How do you grip a protein surface where greasy side chains sit right beside charged ones? Covering hydrocarbon is usually favorable, but covering a charge or a hydroxyl costs energy unless it finds a partner to replace the water it loses. That is the problem posed by a mostly helical site on a bacterial transcriptional regulator of the TetR family, approached here with a 116-residue nanobody.

Target sequence: MTSKTSKTYHHGELRENLIKAAITLINEKGISDLSLRQLARYVGVSHNAPYRHFETKQALLMAVAEEGFIALRKRLEEAKIGSSEDARDQLRAIGIAYVKFALTHPAHYRVMFGNYRDGCSESASLAEVAEQSFMVLVNIIQEGQASGVFCESDSLNLARVAWSFVHGQAMLTLDNRLKIETEEDFNAFLEFSVQMLIQGIQSP

Starting nanobody: QLQLVESGGGLVQAGGSMRLSCAASGTSYIVLMGWHRQAPGKQRELVAKIYSGVTSYDDSVKGRFTISRDNTKNTVYLQMNSLKVEDTAVYYCAAQLTFDEILYYWGQGTQVTVSS

Structure prediction before any mutation:
Amino acid sequence: MTSKTSKTYHHGELRENLIKAAITLINEKGISDLSLRQLARYVGVSHNAPYRHFETKQALLMAVAEEGFIALRKRLEEAKIGSSEDARDQLRAIGIAYVKFALTHPAHYRVMFGNYRDGCSESASLAEVAEQSFMVLVNIIQEGQASGVFCESDSLNLARVAWSFVHGQAMLTLDNRLKIETEEDFNAFLEFSVQMLIQGIQSP
Amino acid sequence: QLQLVESGGGLVQAGGSMRLSCAASGTSYIVLMGWHRQAPGKQRELVAKIYSGVTSYDDSVKGRFTISRDNTKNTVYLQMNSLKVEDTAVYYCAAQLTFDEILYYWGQGTQVTVSS
Repeated sequence: MTSKTSKTYHHGELRENLIKAAITLINEKGISDLSLRQLARYVGVSHNAPYRHFETKQALLMAVAEEGFIALRKRLEEAKIGSSEDARDQLRAIGIAYVKFALTHPAHYRVMFGNYRDGCSESASLAEVAEQSFMVLVNIIQEGQASGVFCESDSLNLARVAWSFVHGQAMLTLDNRLKIETEEDFNAFLEFSVQMLIQGIQSP
Repeated sequence: QLQLVESGGGLVQAGGSMRLSCAASGTSYIVLMGWHRQAPGKQRELVAKIYSGVTSYDDSVKGRFTISRDNTKNTVYLQMNSLKVEDTAVYYCAAQLTFDEILYYWGQGTQVTVSS
């Protein structure tokens, strides 16, 4: 064991390091075993230091979720911009980016959509960033409807169907229920699955 | 606790206009607001909804009704023009707090009666 020393952080620096440590500990031990005291010990600060930033475990988890939705939106927007002007290509790109985000950010993803955030309506900032991520998908569907490539069903419900589809794939993969051995085979499956979603939504 | 309060209903002649309002209190964020209606002997049906500026209308009211929202007041409006007798119903305000919420919160409803 390396020697343990108490560290001193600037205000913003400690908050960021507490979130990073929370992500590490969640990946190792899950959300249920996480505590603010454990977090202080891991970061090497006094046991009271985390409480200056997060009054409760729930406040910490809301911050983790908020960081996750901001990062998710960024990934989806980059995927949209990096594709073609065809809404089908854009939907494919964000569907793939969504699943890959979940697999590269498993702790964030589980906090973003887990049951650990009961009373989430009490955080307007979290609800807003989650909506902004969802709106990337809604806007692509509406653009495809306007250009005639997607069917004219309710755009919000179409978005919820698409989201349910990729969310299910992400969670089944994180839970080791979709056991695909190689990255190449996983990418091929993901391309196939998103193509099936597009065929279900596109105009006849 | 979320509360939805409708106002603006009443009696109107066919071809007339009416504006409904619904104010929400008890929360700082509502992802979706809208209007449903229930005619006598019929099931409650969607009239219009608004989600992040995106509007959706039932085909029977398209071009005659306009939904709008004031997010600073958490208030949704339904402007109803060219009213028909078949628009007679109890109109309910509806809300969802987050995009992953399945069930609606409902107001008490306001009667709209269109006479010929």

All structures and outcomes here are computed predictions, not measurements, and real binding may differ. Residues are numbered sequentially along each chain, not by an antibody scheme. Each mutant is compared with the parent sequence, meaning the best design up to that point.

Problem: I'm worried that Y51W, in the nanobody's CDR2 loop, might wreck binding. Should I be?

Solution: Yes, binding is predicted to worsen, so Y51 stays. Tryptophan is bulkier and lacks tyrosine's hydroxyl, but neither design can be placed reliably on the target, so contacts cannot explain the loss.

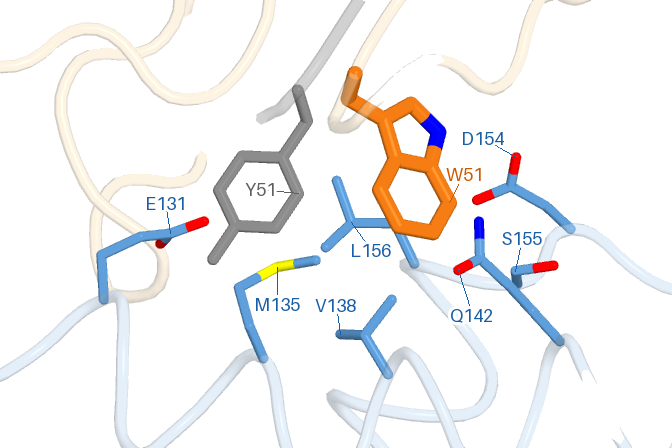
Y51W near target M135, S155 and L156, with the old side chain gray, the new one orange and target residues blue. Throughout, dashed lines are the polar contacts of just the one model drawn; the text goes by what most predictions agree on, which may be fewer bonds.

Problem: Suppose S52F were present in CDR2. Would the nanobody become a poorer binder?

Solution: Yes, a poorer one is predicted, and S52 stays. A small polar side chain becomes a large oily ring, but with both binding geometries uncertain, the cause remains open.

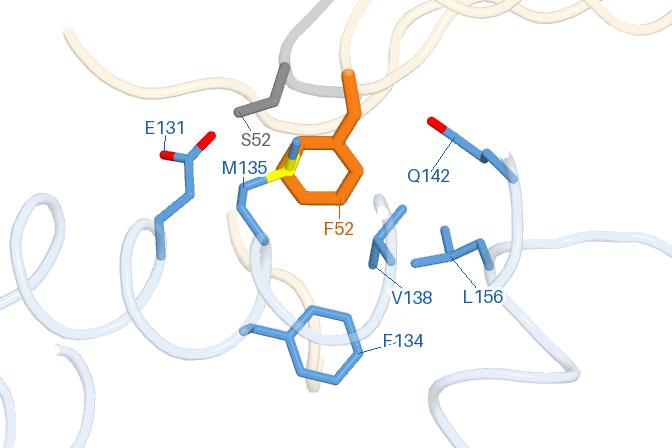
S52F with target E131, F134 and M135.

Problem: Is the nanobody a worse binder than the parent sequence after L97H in CDR3?

Solution: Yes, it is expected to bind worse, so L97 is kept. Histidine is more polar than leucine, though neither model is dependable enough to show what the side chain touches.

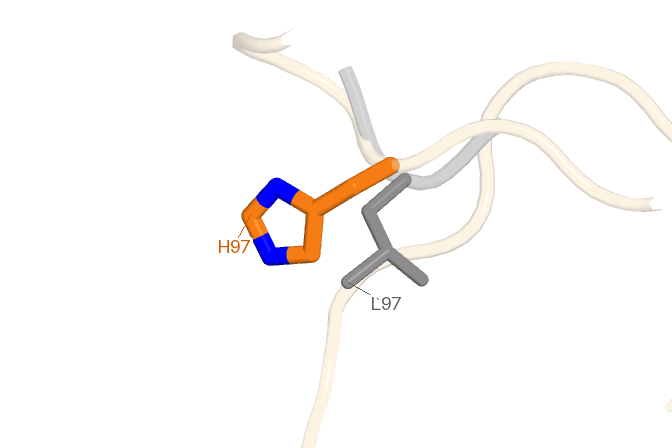
L97H, with the old binder laid onto the new pose and no target residue near enough to draw.

Problem: Should I fear that D100F, also in CDR3, will spoil binding?

Solution: No, predicted binding improves greatly, and this mutant becomes the parent sequence. With aspartate, the nanobody has no dependable placement. With phenylalanine it settles, and the new ring nestles among target F69, F113, F134 and W163. This aromatic cluster probably welcomes a ring that it can shield from water, while offering a carboxylate little in return for burial.

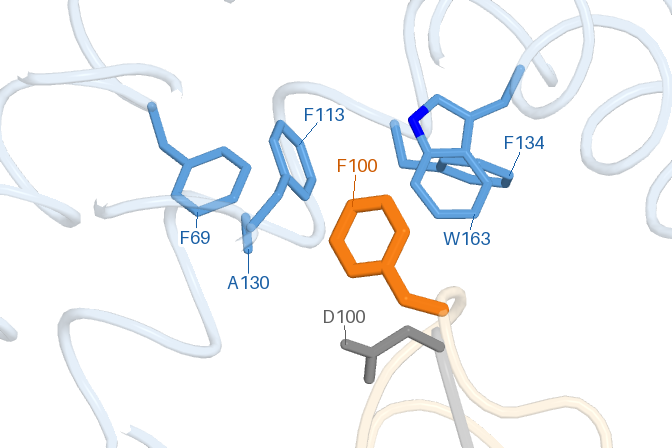
D100F among target F69, F113, F134 and W163.

Problem: Suppose CDR2 carried Y51F. Would that make a poorer binder?

Solution: Yes, a far poorer one in the prediction, so tyrosine stays. Y51 rests against target M135 and L156 and hydrogen bonds to S155. Phenylalanine keeps the greasy contacts and adds target E131 and V138, but cannot make that bond. Binder Y29 also comes away from target A124, E128 and E131. The hydroxyl may help set how the whole nanobody sits.

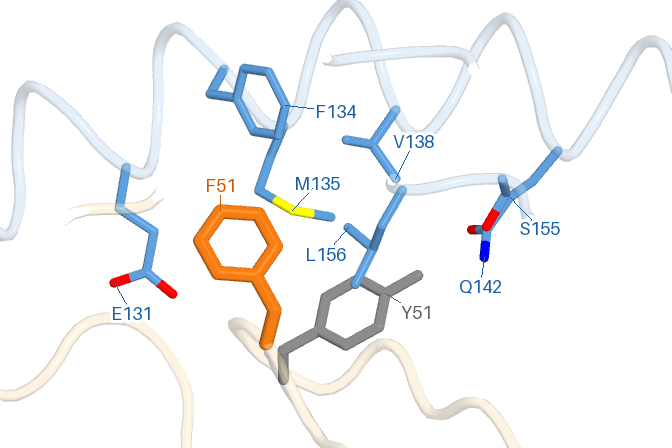
Y51F with target M135, V138, S155 and L156.

Problem: Does F99I, in CDR3, leave a worse binder than the parent sequence?

Solution: Yes, modelled binding is much worse, and F99 remains. Its ring lies across target E131, F134, M135 and L156, while its backbone hydrogen bonds to R160. Isoleucine retains only F134. Binder Y51 also loses its bond to target S155, and binder F100 its contact with F134. In this parent sequence, the ring's reach seems to steady the surrounding interface.

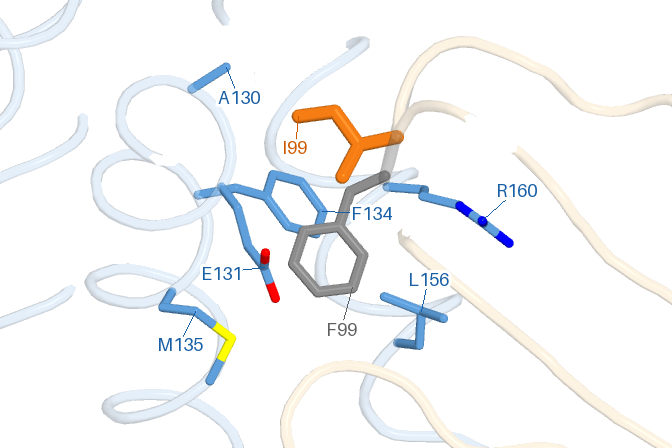
F99I with target F134, M135, L156 and R160.

Problem: I'm uneasy that S56R in CDR2 could ruin binding. Should I be?

Solution: No, predicted binding is about unchanged, and the replacement is not carried forward. Serine only grazes target D154, whereas arginine leans against it and forms a salt bridge. The attraction may be cancelled by the cost of dehydrating the charges and restraining a flexible side chain.

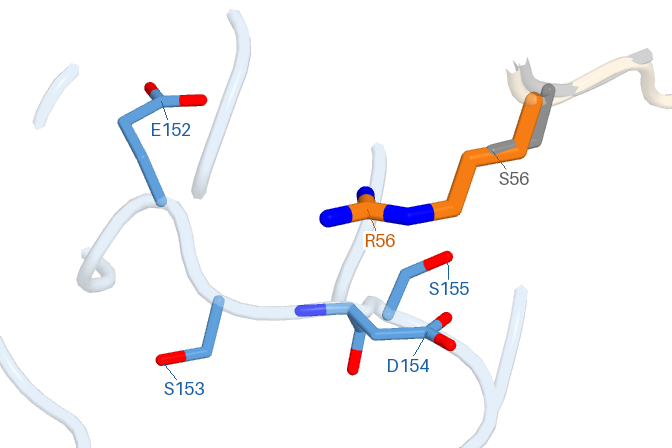
S56R beside target E152, S153, D154 and S155.

Problem: Imagine F99Y in CDR3. Would the nanobody bind more poorly?

Solution: Yes, it is predicted to bind far more poorly, so F99 stays. Tyrosine keeps phenylalanine's contacts and adds a hydrogen bond to target E131, so the contacts do not explain the drop. Perhaps holding a hydroxyl near target F134, M135 and L156 costs more than the bond repays.

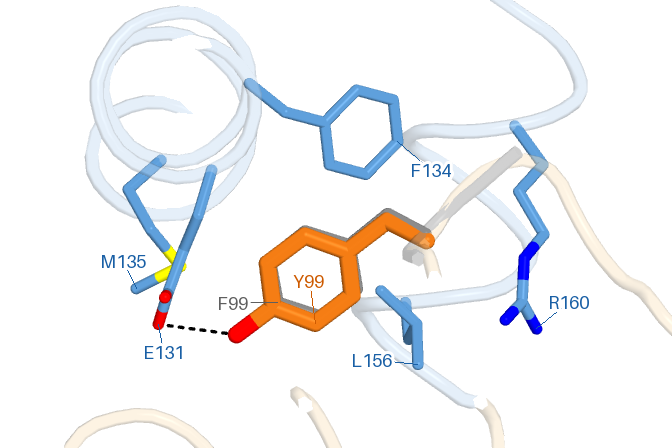
F99Y with target E131, F134, M135 and L156.

Problem: Is binding weaker with V31F, in CDR1, than with the parent sequence?

Solution: No, it is computed to be stronger, and V31F joins D100F in the parent sequence. Valine touches only target E131, while the longer phenylalanine also reaches L156. Binder F99 gains target A130 and gives up E131 and M135, and binder Y29 stops packing against E131. Covering the leucine with an aromatic face plausibly outweighs those losses.

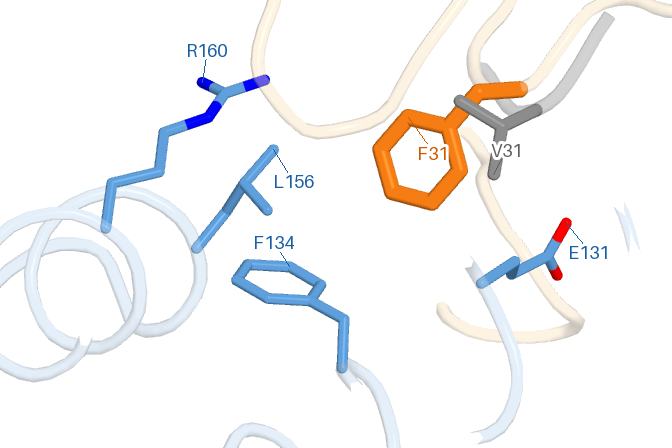
V31F with target E131, F134, L156 and R160.

Problem: Should I worry about V54I in CDR2 damaging binding?

Solution: No, it is expected to leave binding much as it is, and V54 is retained. Both side chains touch target Q142, and isoleucine's extra carbon extends the contact to M135. That small addition apparently counts for little.

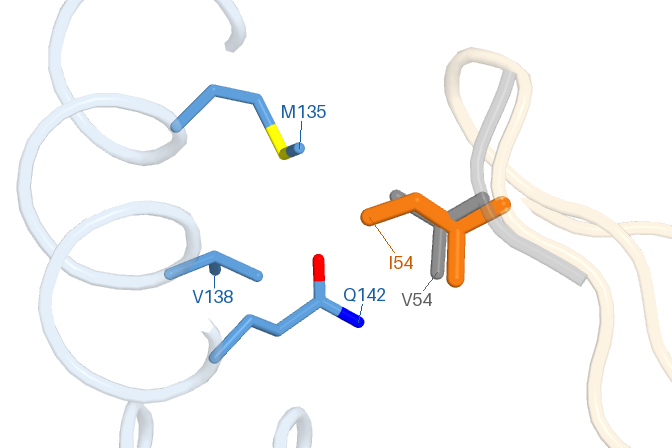
V54I beside target M135, V138 and Q142.

Problem: Suppose S52N were present in CDR2. Would this be a poorer binder?

Solution: Yes, the prediction is a poorer one, and serine stays. S52 hydrogen bonds to target E131 and touches M135. Asparagine does both and also presses against E131, so no lost contact explains the result. Its larger amide may fit less comfortably than a compact hydroxyl.

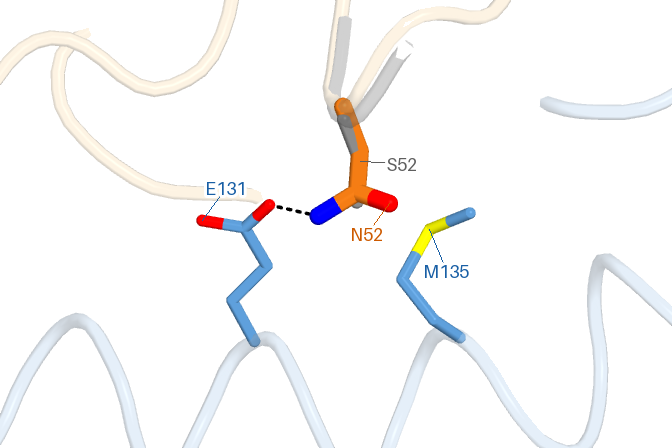
S52N beside target E131 and M135.

Problem: Does the CDR2 mutant S52Y bind worse than the parent sequence?

Solution: Yes, it is modelled to bind worse and is set aside. Tyrosine trades serine's hydrogen bond to target E131 for one to the backbone of E128, and lies against E131, Q132 and M135. Neighbors adjust: binder Y51 gains a bond to target Q142, while binder F99 leaves A130. The ring may force a less favorable arrangement despite the added contacts.

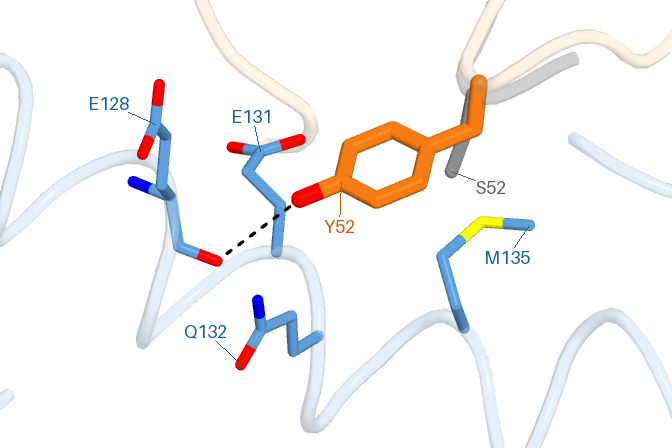
S52Y with target E128, E131, Q132 and M135.

Problem: I'm concerned that Y51V in CDR2 might undo binding. Should I be?

Solution: Yes, predicted binding falls sharply, so Y51 is kept. Valine still touches target M135 but loses L156 and the hydrogen bond to S155, and binder V54 parts from target Q142. It seems too short for this spot, and it has no polar tip.

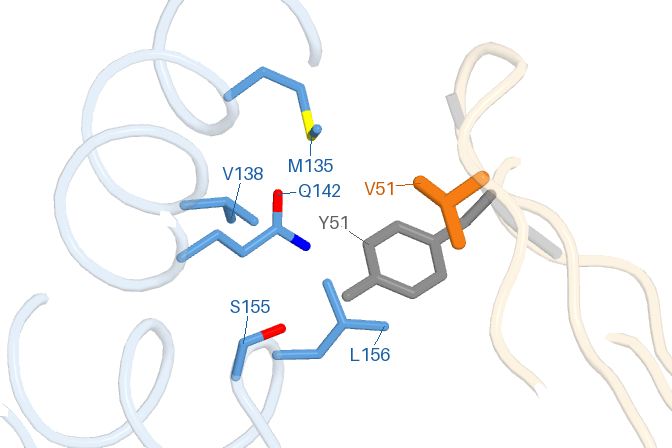
Y51V with target M135, Q142, S155 and L156.

Problem: If CDR1 carried F31N, would the nanobody be a poorer binder?

Solution: Yes, a much poorer one is expected, and F31 stays. Phenylalanine lies against target E131 and L156, whereas the asparagine mutant can no longer be placed reliably. With valine workable and phenylalanine better, this position appears to favor a nonpolar side chain.

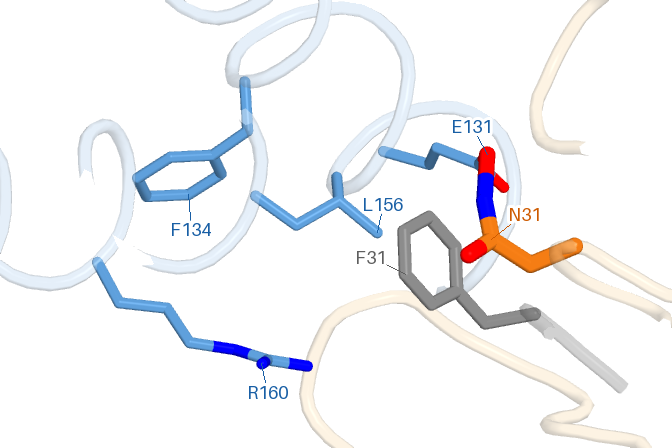
F31N with target E131, F134, L156 and R160.

Problem: Is the nanobody a worse binder after F99I in CDR3, starting from the present parent sequence?

Solution: No, it is predicted to bind about the same, though F99 is retained. Phenylalanine now touches target A130 and F134, with a backbone hydrogen bond to R160. Isoleucine preserves these and adds E131, while binder F100 picks up target F113 and A130. The same replacement is very costly alongside V31, and the two parent sequences differ only by V31F. Probably F31, by covering target L156, relieves position 99 of part of its job.

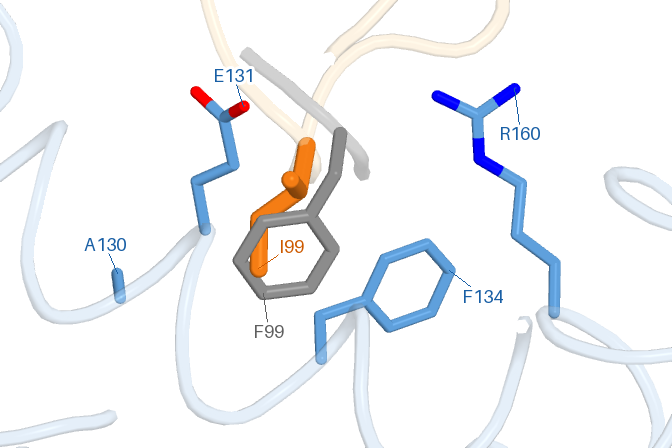
F99I with target A130, E131, F134 and R160.

Problem: Should I be nervous that Y51M in CDR2 will hurt binding?

Solution: Yes, computed binding is far worse, and tyrosine remains. Methionine touches target L156 but loses M135 and the bond to S155, and binder V54 again leaves target Q142. A flexible greasy chain seems a poor substitute for a rigid ring tipped with a hydroxyl.

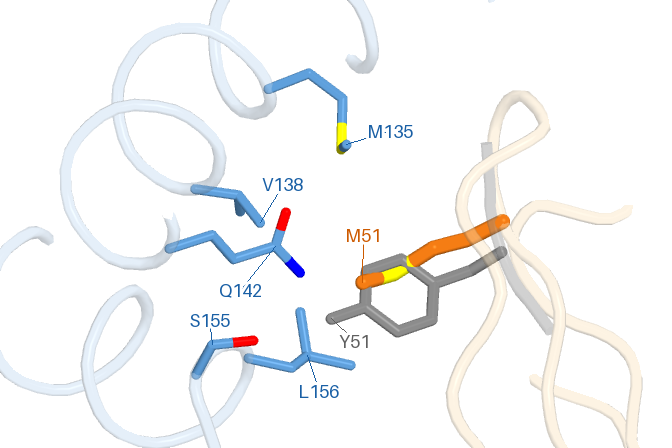
Y51M with target M135, Q142, S155 and L156.

Problem: Suppose CDR2 had S52K. Would binding be poorer?

Solution: Yes, poorer binding is predicted, so S52 stays. Lysine keeps the contact with target M135 and replaces serine's hydrogen bond to E131 with a salt bridge. Every replacement tried here is larger than serine and fares worse, which suggests that size matters more than matching the charge.

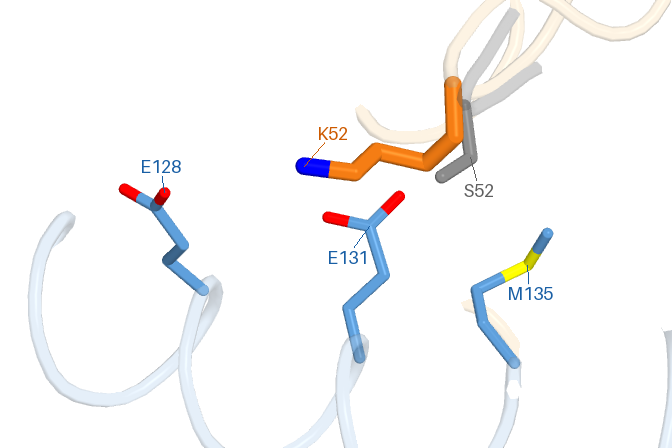
S52K with target E128, E131 and M135.

The best design overall is V31F/D100F. It is predicted to bind far better than the start, with moderate confidence in the modelled interface.

Final nanobody: QLQLVESGGGLVQAGGSMRLSCAASGTSYIFLMGWHRQAPGKQRELVAKIYSGVTSYDDSVKGRFTISRDNTKNTVYLQMNSLKVEDTAVYYCAAQLTFFEILYYWGQGTQVTVSS

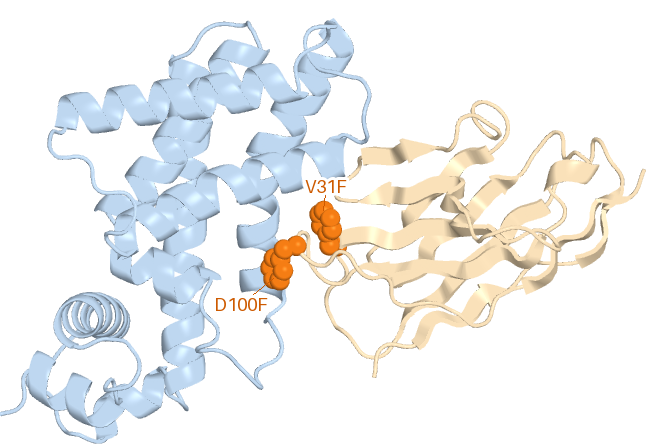
The whole final complex, with the target pale blue, the binder pale orange and the V31F/D100F side chains as orange spheres.

So what does this target want? The predictions favor aromatic rings on its greasy patches. Phenylalanine at binder position 100 gives the largest gain and rests against target W163 in the final model, while phenylalanine at 31 reaches target L156. Position 51 favors tyrosine, whose ring covers target M135 and L156 while it hydrogen bonds to S155. Position 99 favors a nonpolar side chain against target F134, with isoleucine matching phenylalanine only when F31 is present.

Around this core, the predictions favor a small serine at binder position 52, bonded to target E131. The final model also pairs binder Y29 with target E131, binder K49 with target D154, and binder Q96 and the backbones of F99 and E101 with target R160, although no mutant tests these links in isolation.

The predictions argue against aspartate at binder position 100, asparagine at 31, tyrosine at 99, extra bulk at 52 and giving up tyrosine at 51. Histidine at 97 is also disfavored, for reasons unknown. Added contacts at 54 and 56 bring no clear predicted benefit, so the size and polarity of the core side chains deserve attention first.